Student: The target is the flagellar assembly factor FliW from Bacillota: MKIESTRFGTLDVAPEQIIHFPHGIPGFLGEKAFVHLPHDENSPFSFLQSTAEADLSFLLIDPFSFIPEYEFVLSDEMAGELELSEENPPQVFLIGTVREKITDMTVNLLAPIVVNRNKSIGRQIILDKTEYSIRHKLFSEAKASETPEGGK

The starting minibinder is: RKRRVRFRKNGEIERIDEDDDDDDGAIVFSIENWTPEMIRSFLGILPRKKARQLLEYLLSAGYDIDEFDIDLDWLR

Computed backbone of the complex, before any changes:
């Protein structure tokens, strides 16, 4: 099928690449169908492109590539609603937000996207009982304090 | 009964007791802890303007740009 993307132009997508979000994504509740677009086979980066809104795409980050011990806890009810099982483990992504200045980029550690690939169902889940931030800065202030102009 | 399920790398799933859940340890997720390969991959997904900004940041922060095996032609 063909979809339009401001970032990628006209795309021919296989039906298997489409992920349905029955509850939408917070801030975009009307958007129920997205295409997962890998950058390449081994990249921890990919995109989630709306099938209906060409201007809407999310930068996705594989948390396990960067934080091997990344973990989160869901209630049994939530795991059941996503139809997750040991035979069908979830695919997990974090949303990154690239801003006008790259150094203002943030990553939403608090609300991963959890996908059941066999059912092509996804949901953004807000974790509780964690210190994770929705706007975790990728570029730390500690590095800024060491700038050659300022640190001397 | 506690109805919580923990997820880890490779999608491992285990049921846990909610009262035993103490997993709020600090996460270090900052570009300064990324490998050169991860930074290279990130540069590859950015538009040229953003990739240039990232390279300027890396240079000003003292990174050795040669470690990233970057094709500088796309900077121009």
């Amino acid at each position: 099928m063909k979809i339009e993307s401001t970032r990628f132009g006209t795309l021919d997508v296989a039906p298997e690449q489409i992920i349905h979000f029955p509850h939408g994504i917070p801030g975009f509740l009307g958007e129920k169908a997205f295409v997962h677009l890998p950058h390449d086979e081994n990249s921890p980066f990919s995109f989630l492109q709306s099938t209906a809104e060409a201007d809407l795409s999310f930068l996705l980050i594989d948390p396990f590539s960067f934080i091997p011990e990344y973990e989160f806890v869901l209630s049994d009810e939530m795991a059941g609603e996503l139809e997750l099982s040991e035979e069908n483990p979830p695919q997990v992504f974090l949303i990154g937000t690239v801003r006008e200045k790259i150094t203002d980029m943030t990553v939403n550690l608090l609300a991963p996207i959890v996908v059941n690939r066999n059912k092509s169902i996804g949901r953004q889940i807000i974790l509780d009982k964690t210190e994770y931030s929705i706007r975790h800065k990728l570029f730390s202030e500690a590095k800024a304090s060491e700038t050659p102009e300022g640190g001397k | 009964r506690k109805r919580r399920v923990r997820f880890r790398k490779n999608g491992e799933i285990e049921r846990i007791d909610e009262d035993d859940d103490d997993d709020d340890g600090a996460i270090v997720f900052s570009i300064e802890n990324w490998t050169p390969e991860m930074i290279r991959s990130f540069l590859g997904i950015l538009p040229r303007k953003k990739a240039r900004q990232l390279l300027e940041y890396l240079l000003s922060a003292g990174y050795d740009i040669d470690e990233f095996d970057i094709d500088l032609d796309w900077l121009r």

Every change in binding discussed here comes from computed structures and predictions, not measurements.

How is binding affected by Ile13 to Phe, Pro47 to Asp and Lys50 to Leu in the binder?

Tutor: Positively, by prediction, so this becomes the working design. Leu50 gives up lysine's hydrogen bonds to the target backbone and lies against target Val98 and Ile102, plausibly a better hydrophobic match. Phe13 keeps isoleucine's partners, and Asp47 makes no lasting contact. The edits' separate effects are unknown.

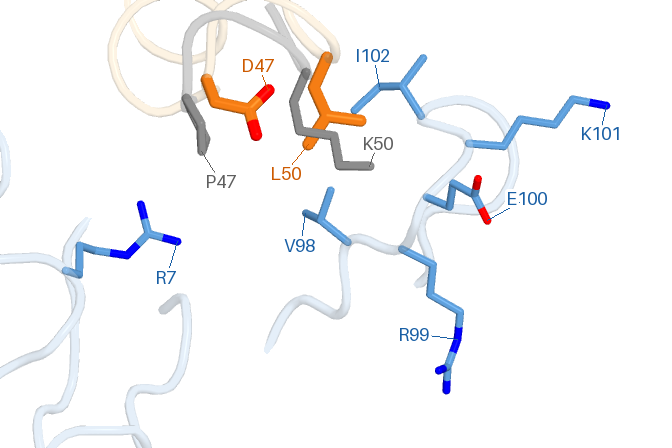
Lys50 to Leu and Pro47 to Asp near target Arg7, Val98 and Ile102, with old side chains gray, new ones orange and target residues blue. Throughout, dashed lines are the polar contacts of just the one model drawn; a bond that most other predictions lack is treated as absent in the text.

Student: Do Arg4 to Leu, Trp34 to Ile and Ile45 to Phe make the binder stickier?

Tutor: No, far less sticky in the prediction, with no reliable placement on the target. Binder Ile45 sat among target His39, Phe45, Phe47 and Leu59, where a ring may not fit. Losing Trp34's aromatic contacts or Arg4's salt bridge could also matter.

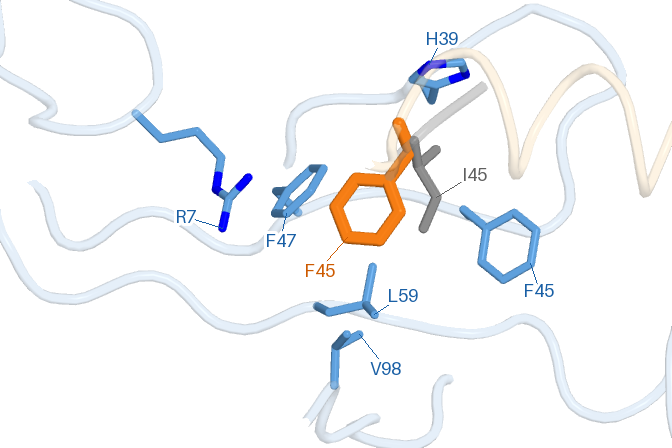
Ile45 to Phe beside target His39, Phe45, Phe47 and Leu59.

Student: Does the candidate with Phe13 to Tyr, Met38 to Leu and Ile45 to Leu lose affinity?

Tutor: Yes, predicted affinity falls. Binder Leu45 no longer reaches target Phe47, and the first strand loses a backbone hydrogen bond to target Asp76. Tyr13 keeps the same neighbours and Leu38 adds target Pro44, so no culprit is clear.

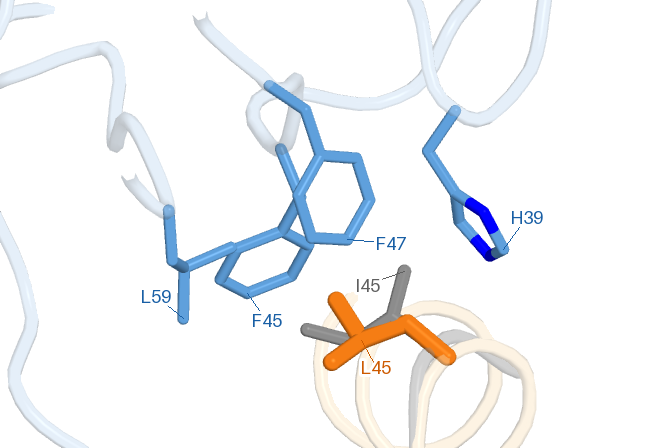
Ile45 to Leu beside target His39, Phe45, Phe47 and Leu59.

Student: Can Phe7 to Ile with Ile45 to Ala be regarded as beneficial?

Tutor: Yes, the pair is predicted to help, and both edits are kept. Ile7 retains the backbone bond to target Phe72, and its branched side chain suits a strand. Ala45 gives up target Leu59 but bonds through its backbone to target Arg7. Binder Asn10 also gains contacts with target Asp62 and Phe64. Smaller side chains may let the binder settle differently.

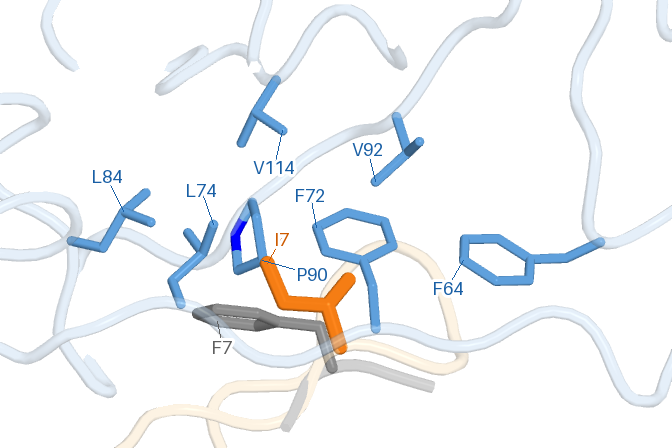
Phe7 to Ile among target Phe72, Leu74, Leu84 and Pro90.

Student: Would one anticipate weaker binding with Arg6 to Tyr, Asn10 to Asp and Lys49 to Met?

Tutor: Yes, much weaker binding is expected. Asn10 hydrogen-bonded to target Asp62 and the Val92 backbone, whereas Asp10 holds nothing steadily, perhaps because it lacks a side-chain donor and repels Asp62. Met49 forfeits a salt bridge to target Glu100, although Tyr6 adds contact with target Glu71.

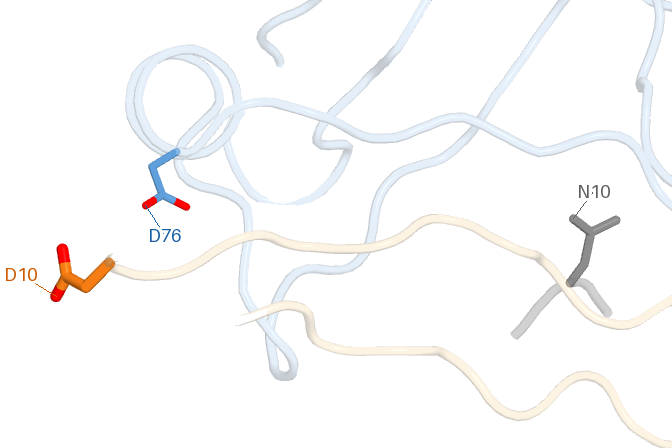
Asn10 to Asp, with the old binder laid onto the new pose and target Asp76 drawn.

Student: How would you categorise Arg8 to Gly, Arg15 to Gln and Lys49 to Ile?

Tutor: As affinity-reducing, by prediction. Each removes a positive charge facing an acidic target residue: Glu71, Asp76 and Glu100, respectively. The latter two were salt bridges. Glycine may also loosen the first strand, and the nearby Asn10 loses contacts.

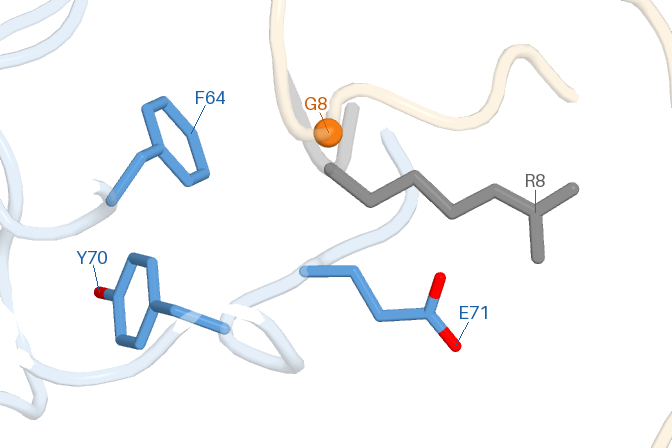
Arg8 to Gly near target Phe64, Tyr70 and Glu71.

Student: What happens to binding with Arg8 to Ser and Ala45 to Gly?

Tutor: It suffers badly in the prediction, which finds no dependable pose. Serine lacks arginine's reach toward target Glu71. Glycine removes the methyl group that met target His39, Phe45 and Phe47, and may destabilise the binder's helix.

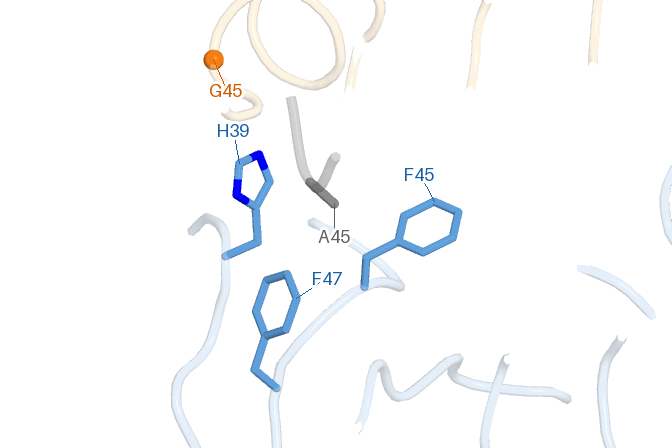
Ala45 to Gly near target His39, Phe45 and Phe47, with the variant laid onto the earlier pose.

Student: Is the binder stickier with Ile7 to Met and Asp22 to His?

Tutor: No, it is predicted to be less sticky. Met7 keeps isoleucine's partners and adds target Leu84, but Asn10 loses its hold on target Asp62, Phe64 and Gln91. Binder position 22 only grazes target Glu71 either way. A longer side chain at 7 may displace the neighbouring loop.

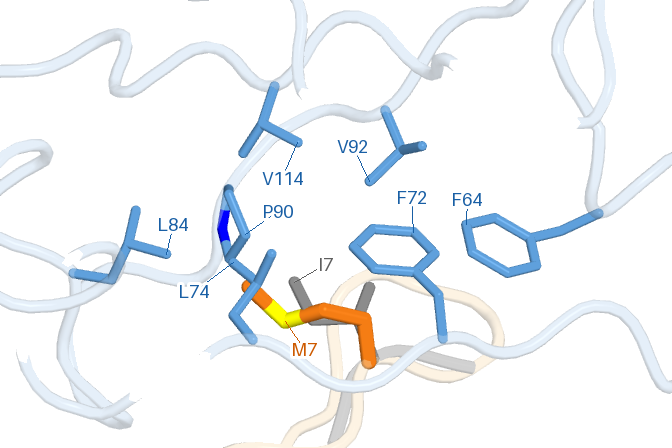
Ile7 to Met among target Phe72, Leu74, Leu84 and Pro90.

Student: Is affinity lost with Asn10 to Ser, Phe13 to Leu and Phe29 to Asn?

Tutor: Yes, predicted affinity drops sharply, and no convincing complex forms. Phe29 filled a largely hydrophobic site made by target Phe66, Ile67, Val107, Leu109, His136 and Leu138. A small polar amide seems ill suited there, though the other edits also alter contacting residues.

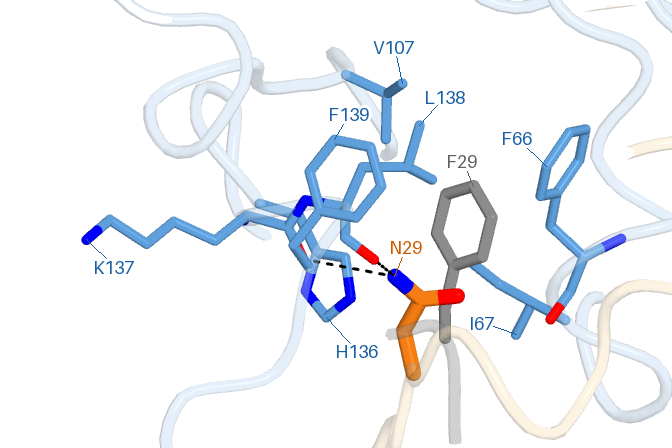
Phe29 to Asn among target Phe66, Ile67, Val107, His136 and Leu138.

Student: Are Arg3 to Lys and Ile7 to Met beneficial?

Tutor: No, they are predicted to be detrimental. Lys3 gains a backbone bond to target Asp76, but Met7 loses target Leu74. Both candidates with Met7 fare worse, which suggests that isoleucine's stiffer shape fits better.

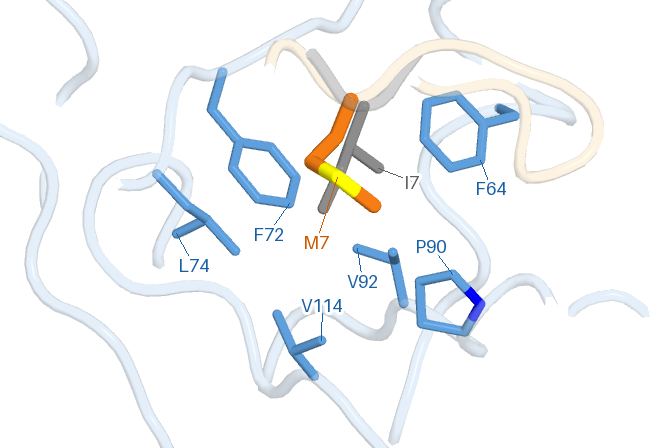
Ile7 to Met near target Phe72, Leu74 and Pro90.

Student: Should one expect poorer binding from Arg6 to Met and Phe42 to Met?

Tutor: Yes, far poorer binding is anticipated, with no trustworthy pose. Arg6 touched target Val73, while Phe42 spanned target Phe45, Ile102, Met105 and Leu138. Flexible methionine may fit that patch poorly, but either edit could be responsible.

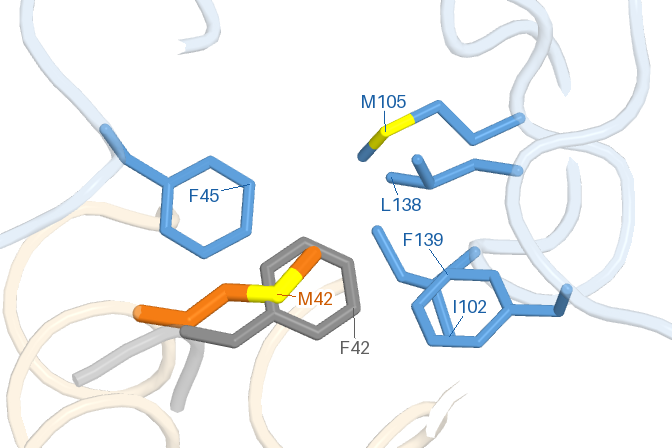
Phe42 to Met among target Phe45, Ile102, Met105 and Leu138.

Student: Which category fits Lys9 to Leu with Ala26 to Ser?

Tutor: Affinity-reducing, according to the prediction. Leu9 rests against target Phe64, which lysine only brushed, but the adjacent Asn10 loses its hydrogen bonds, a possible cost. Ser26 drops a faint contact with target Glu69.

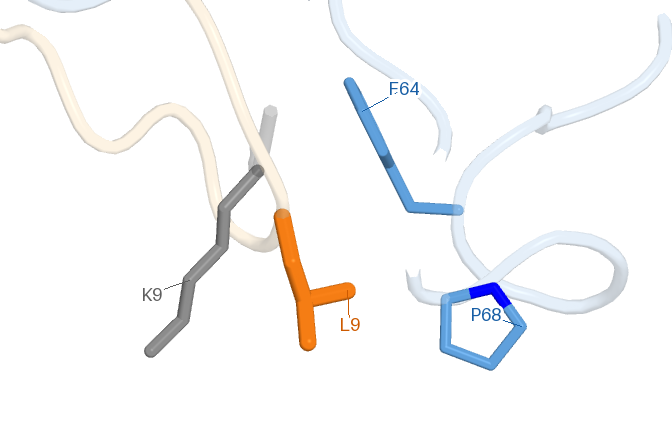
Lys9 to Leu near target Phe64 and Pro68.

Student: How do Gly11 to Trp and Ile27 to Leu affect binding?

Tutor: Negatively, as modelled. Trp11 touches target Ser85, Pro89 and Pro90, and Leu27 adds target Glu69 and Tyr70. However, glycine's backbone bond to target Pro90 disappears, along with Asn10 contacts. The loop may need glycine's conformational freedom.

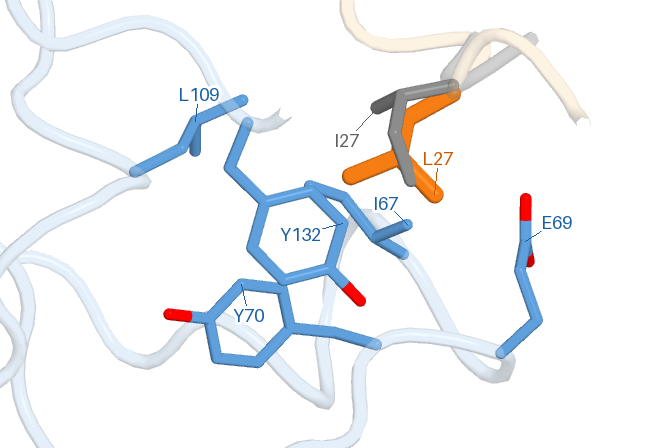
Ile27 to Leu among target Ile67, Glu69, Tyr70 and Tyr132.

Student: Do Asn10 to Gly, Phe29 to Leu and Trp34 to Met add stickiness?

Tutor: No, the candidate is predicted to be much less sticky. Gly10 loses asparagine's contacts, and Leu29 falls short of target Leu109. Met34 still meets target Phe45, Phe66 and Leu138, but with less surface to offer. These sites may prefer aromatic bulk.

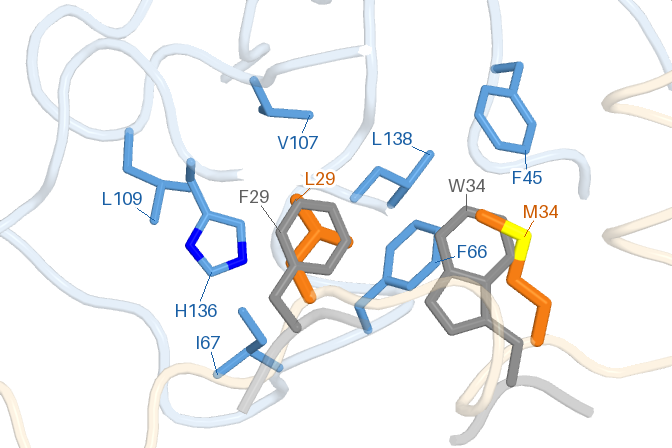
Phe29 to Leu and Trp34 to Met near target Phe45, Phe66, Leu109 and Leu138.

Student: Does the candidate with Asp24 to Ala, Gly25 to Pro and Met38 to Gln lose affinity?

Tutor: No, it gains predicted affinity and becomes the working design. Gln38 keeps methionine's contact with target Phe66 and adds a hydrogen bond to the target's Ser65 backbone. Previously unengaged, positions 24 and 25 now brush target Tyr132 and meet Glu69, respectively. Shedding an acid and stiffening that loop may both help.

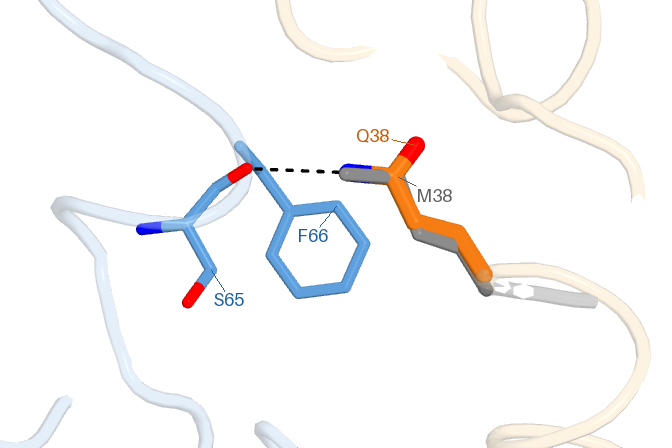
Met38 to Gln beside target Ser65 and Phe66.

Student: Would you call Asp21 to Ile with Gly44 to Tyr beneficial?

Tutor: Yes, a benefit is predicted, and both carry forward. Ile21 finds a hydrophobic partner in target Val73, where aspartate had none. Tyr44 keeps glycine's backbone bond to target His39 and may steady the helix. Binder Asn10 loses its bond to target Asp62, so that bond appears dispensable.

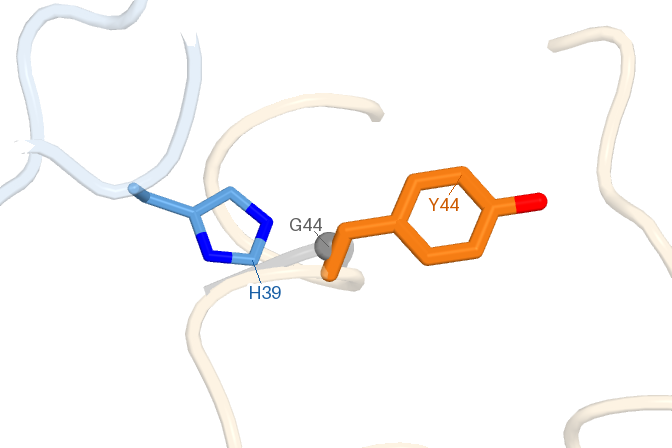
Gly44 to Tyr beside target His39.

Student: Would Arg4 to Tyr, Lys9 to Ala and Phe42 to Leu be expected to weaken binding?

Tutor: No, better binding is anticipated, and all three join the working design. Tyr4 lies along target Val73, Leu74, Ser75 and Lys129, removing arginine's likely repulsion with that lysine. Ala9 still touches target Phe64. Leu42 keeps only target Phe45 and Met105, so a ring at 42 is not essential here.

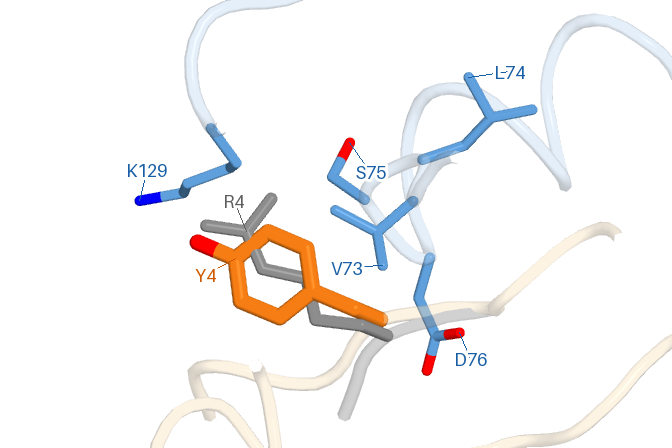
Arg4 to Tyr near target Val73, Leu74, Ser75 and Lys129.

Student: How would you classify Val5 to Ala, Ala45 to Ile and Asp47 to Asn?

Tutor: As affinity-neutral in the prediction, so they are not kept. Ala5 preserves the backbone bond to target Leu74, and Asn47 has no steady partner. Binder Ile45 gains target His39, Phe47 and Leu59 but loses the backbone bond to target Arg7, possibly an even trade.

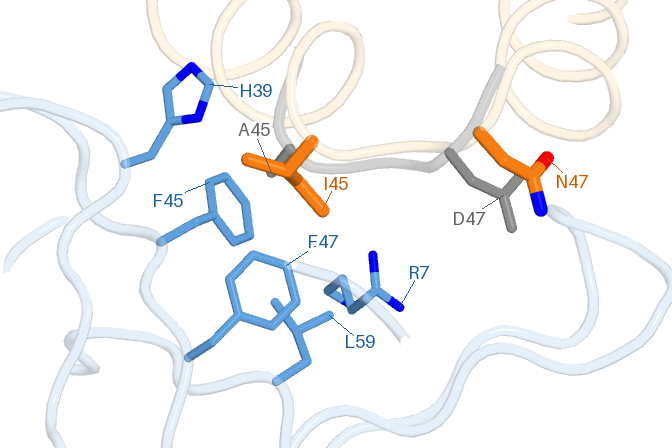
Ala45 to Ile and Asp47 to Asn near target Arg7, His39, Phe45, Phe47 and Leu59.

Student: How is binding affected by Ala26 to Pro and Ala61 to Lys?

Tutor: It isn't, really, by prediction, and the working design stands. Pro26 only skims target Glu69, and position 61 has no lasting contact with either side chain.

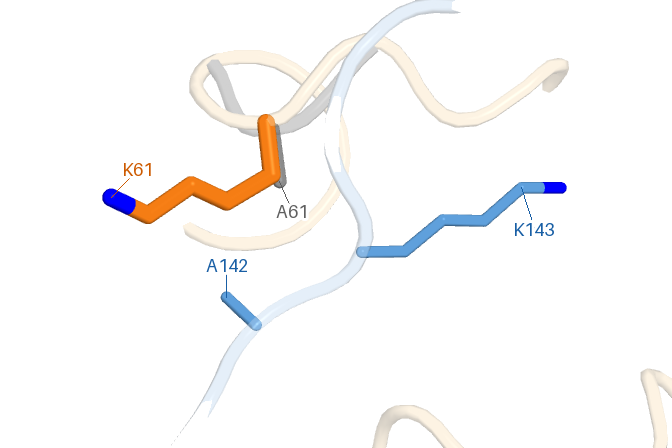
Ala61 to Lys with target Ala142 and Lys143.

Student: Which design comes out best?

Tutor: The one completed by Tyr4, Ala9 and Leu42. It has a confidently modelled interface and is predicted to bind far better than the start: RKRYVRIRANGEFERIDEDDIDDAPAIVFSIENWTPEQIRSLLYALDRKLARQLLEYLLSAGYDIDEFDIDLDWLR

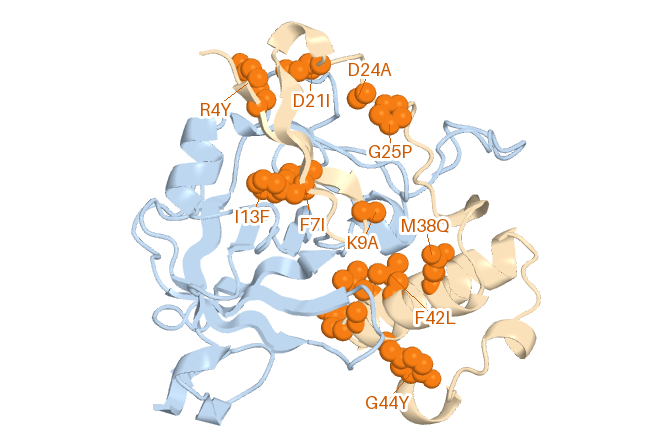
The final complex, with the target pale blue, the binder pale orange and side chains that differ from the start as orange spheres.

Student: What does this target want from a binder?

Tutor: The predictions favor a strand whose positions 3, 5 and 7 pair by backbone with target Asp76, Leu74 and Phe72, with isoleucine at 7 and tyrosine at 4. Binder Arg8 and Arg15 complement target Glu71 and Asp76.

They also favor aromatic Phe29 and Trp34 around target Phe66 and Leu138, with Gln38 bonding nearby. Binder Leu42 and alanine or isoleucine at 45 cover target Phe45, while Leu46, Leu50 and Leu54 gather around target Ile102. At the edges, Phe13, Ile21 and Pro25 add nonpolar contact.

They disfavor methionine at 7, replacing Asn10 or Gly11, shrinking Phe29 or Trp34, glycine or phenylalanine at 45, and stripping positive charges that face target acids. Because every candidate combines edits, these preferences remain inferences.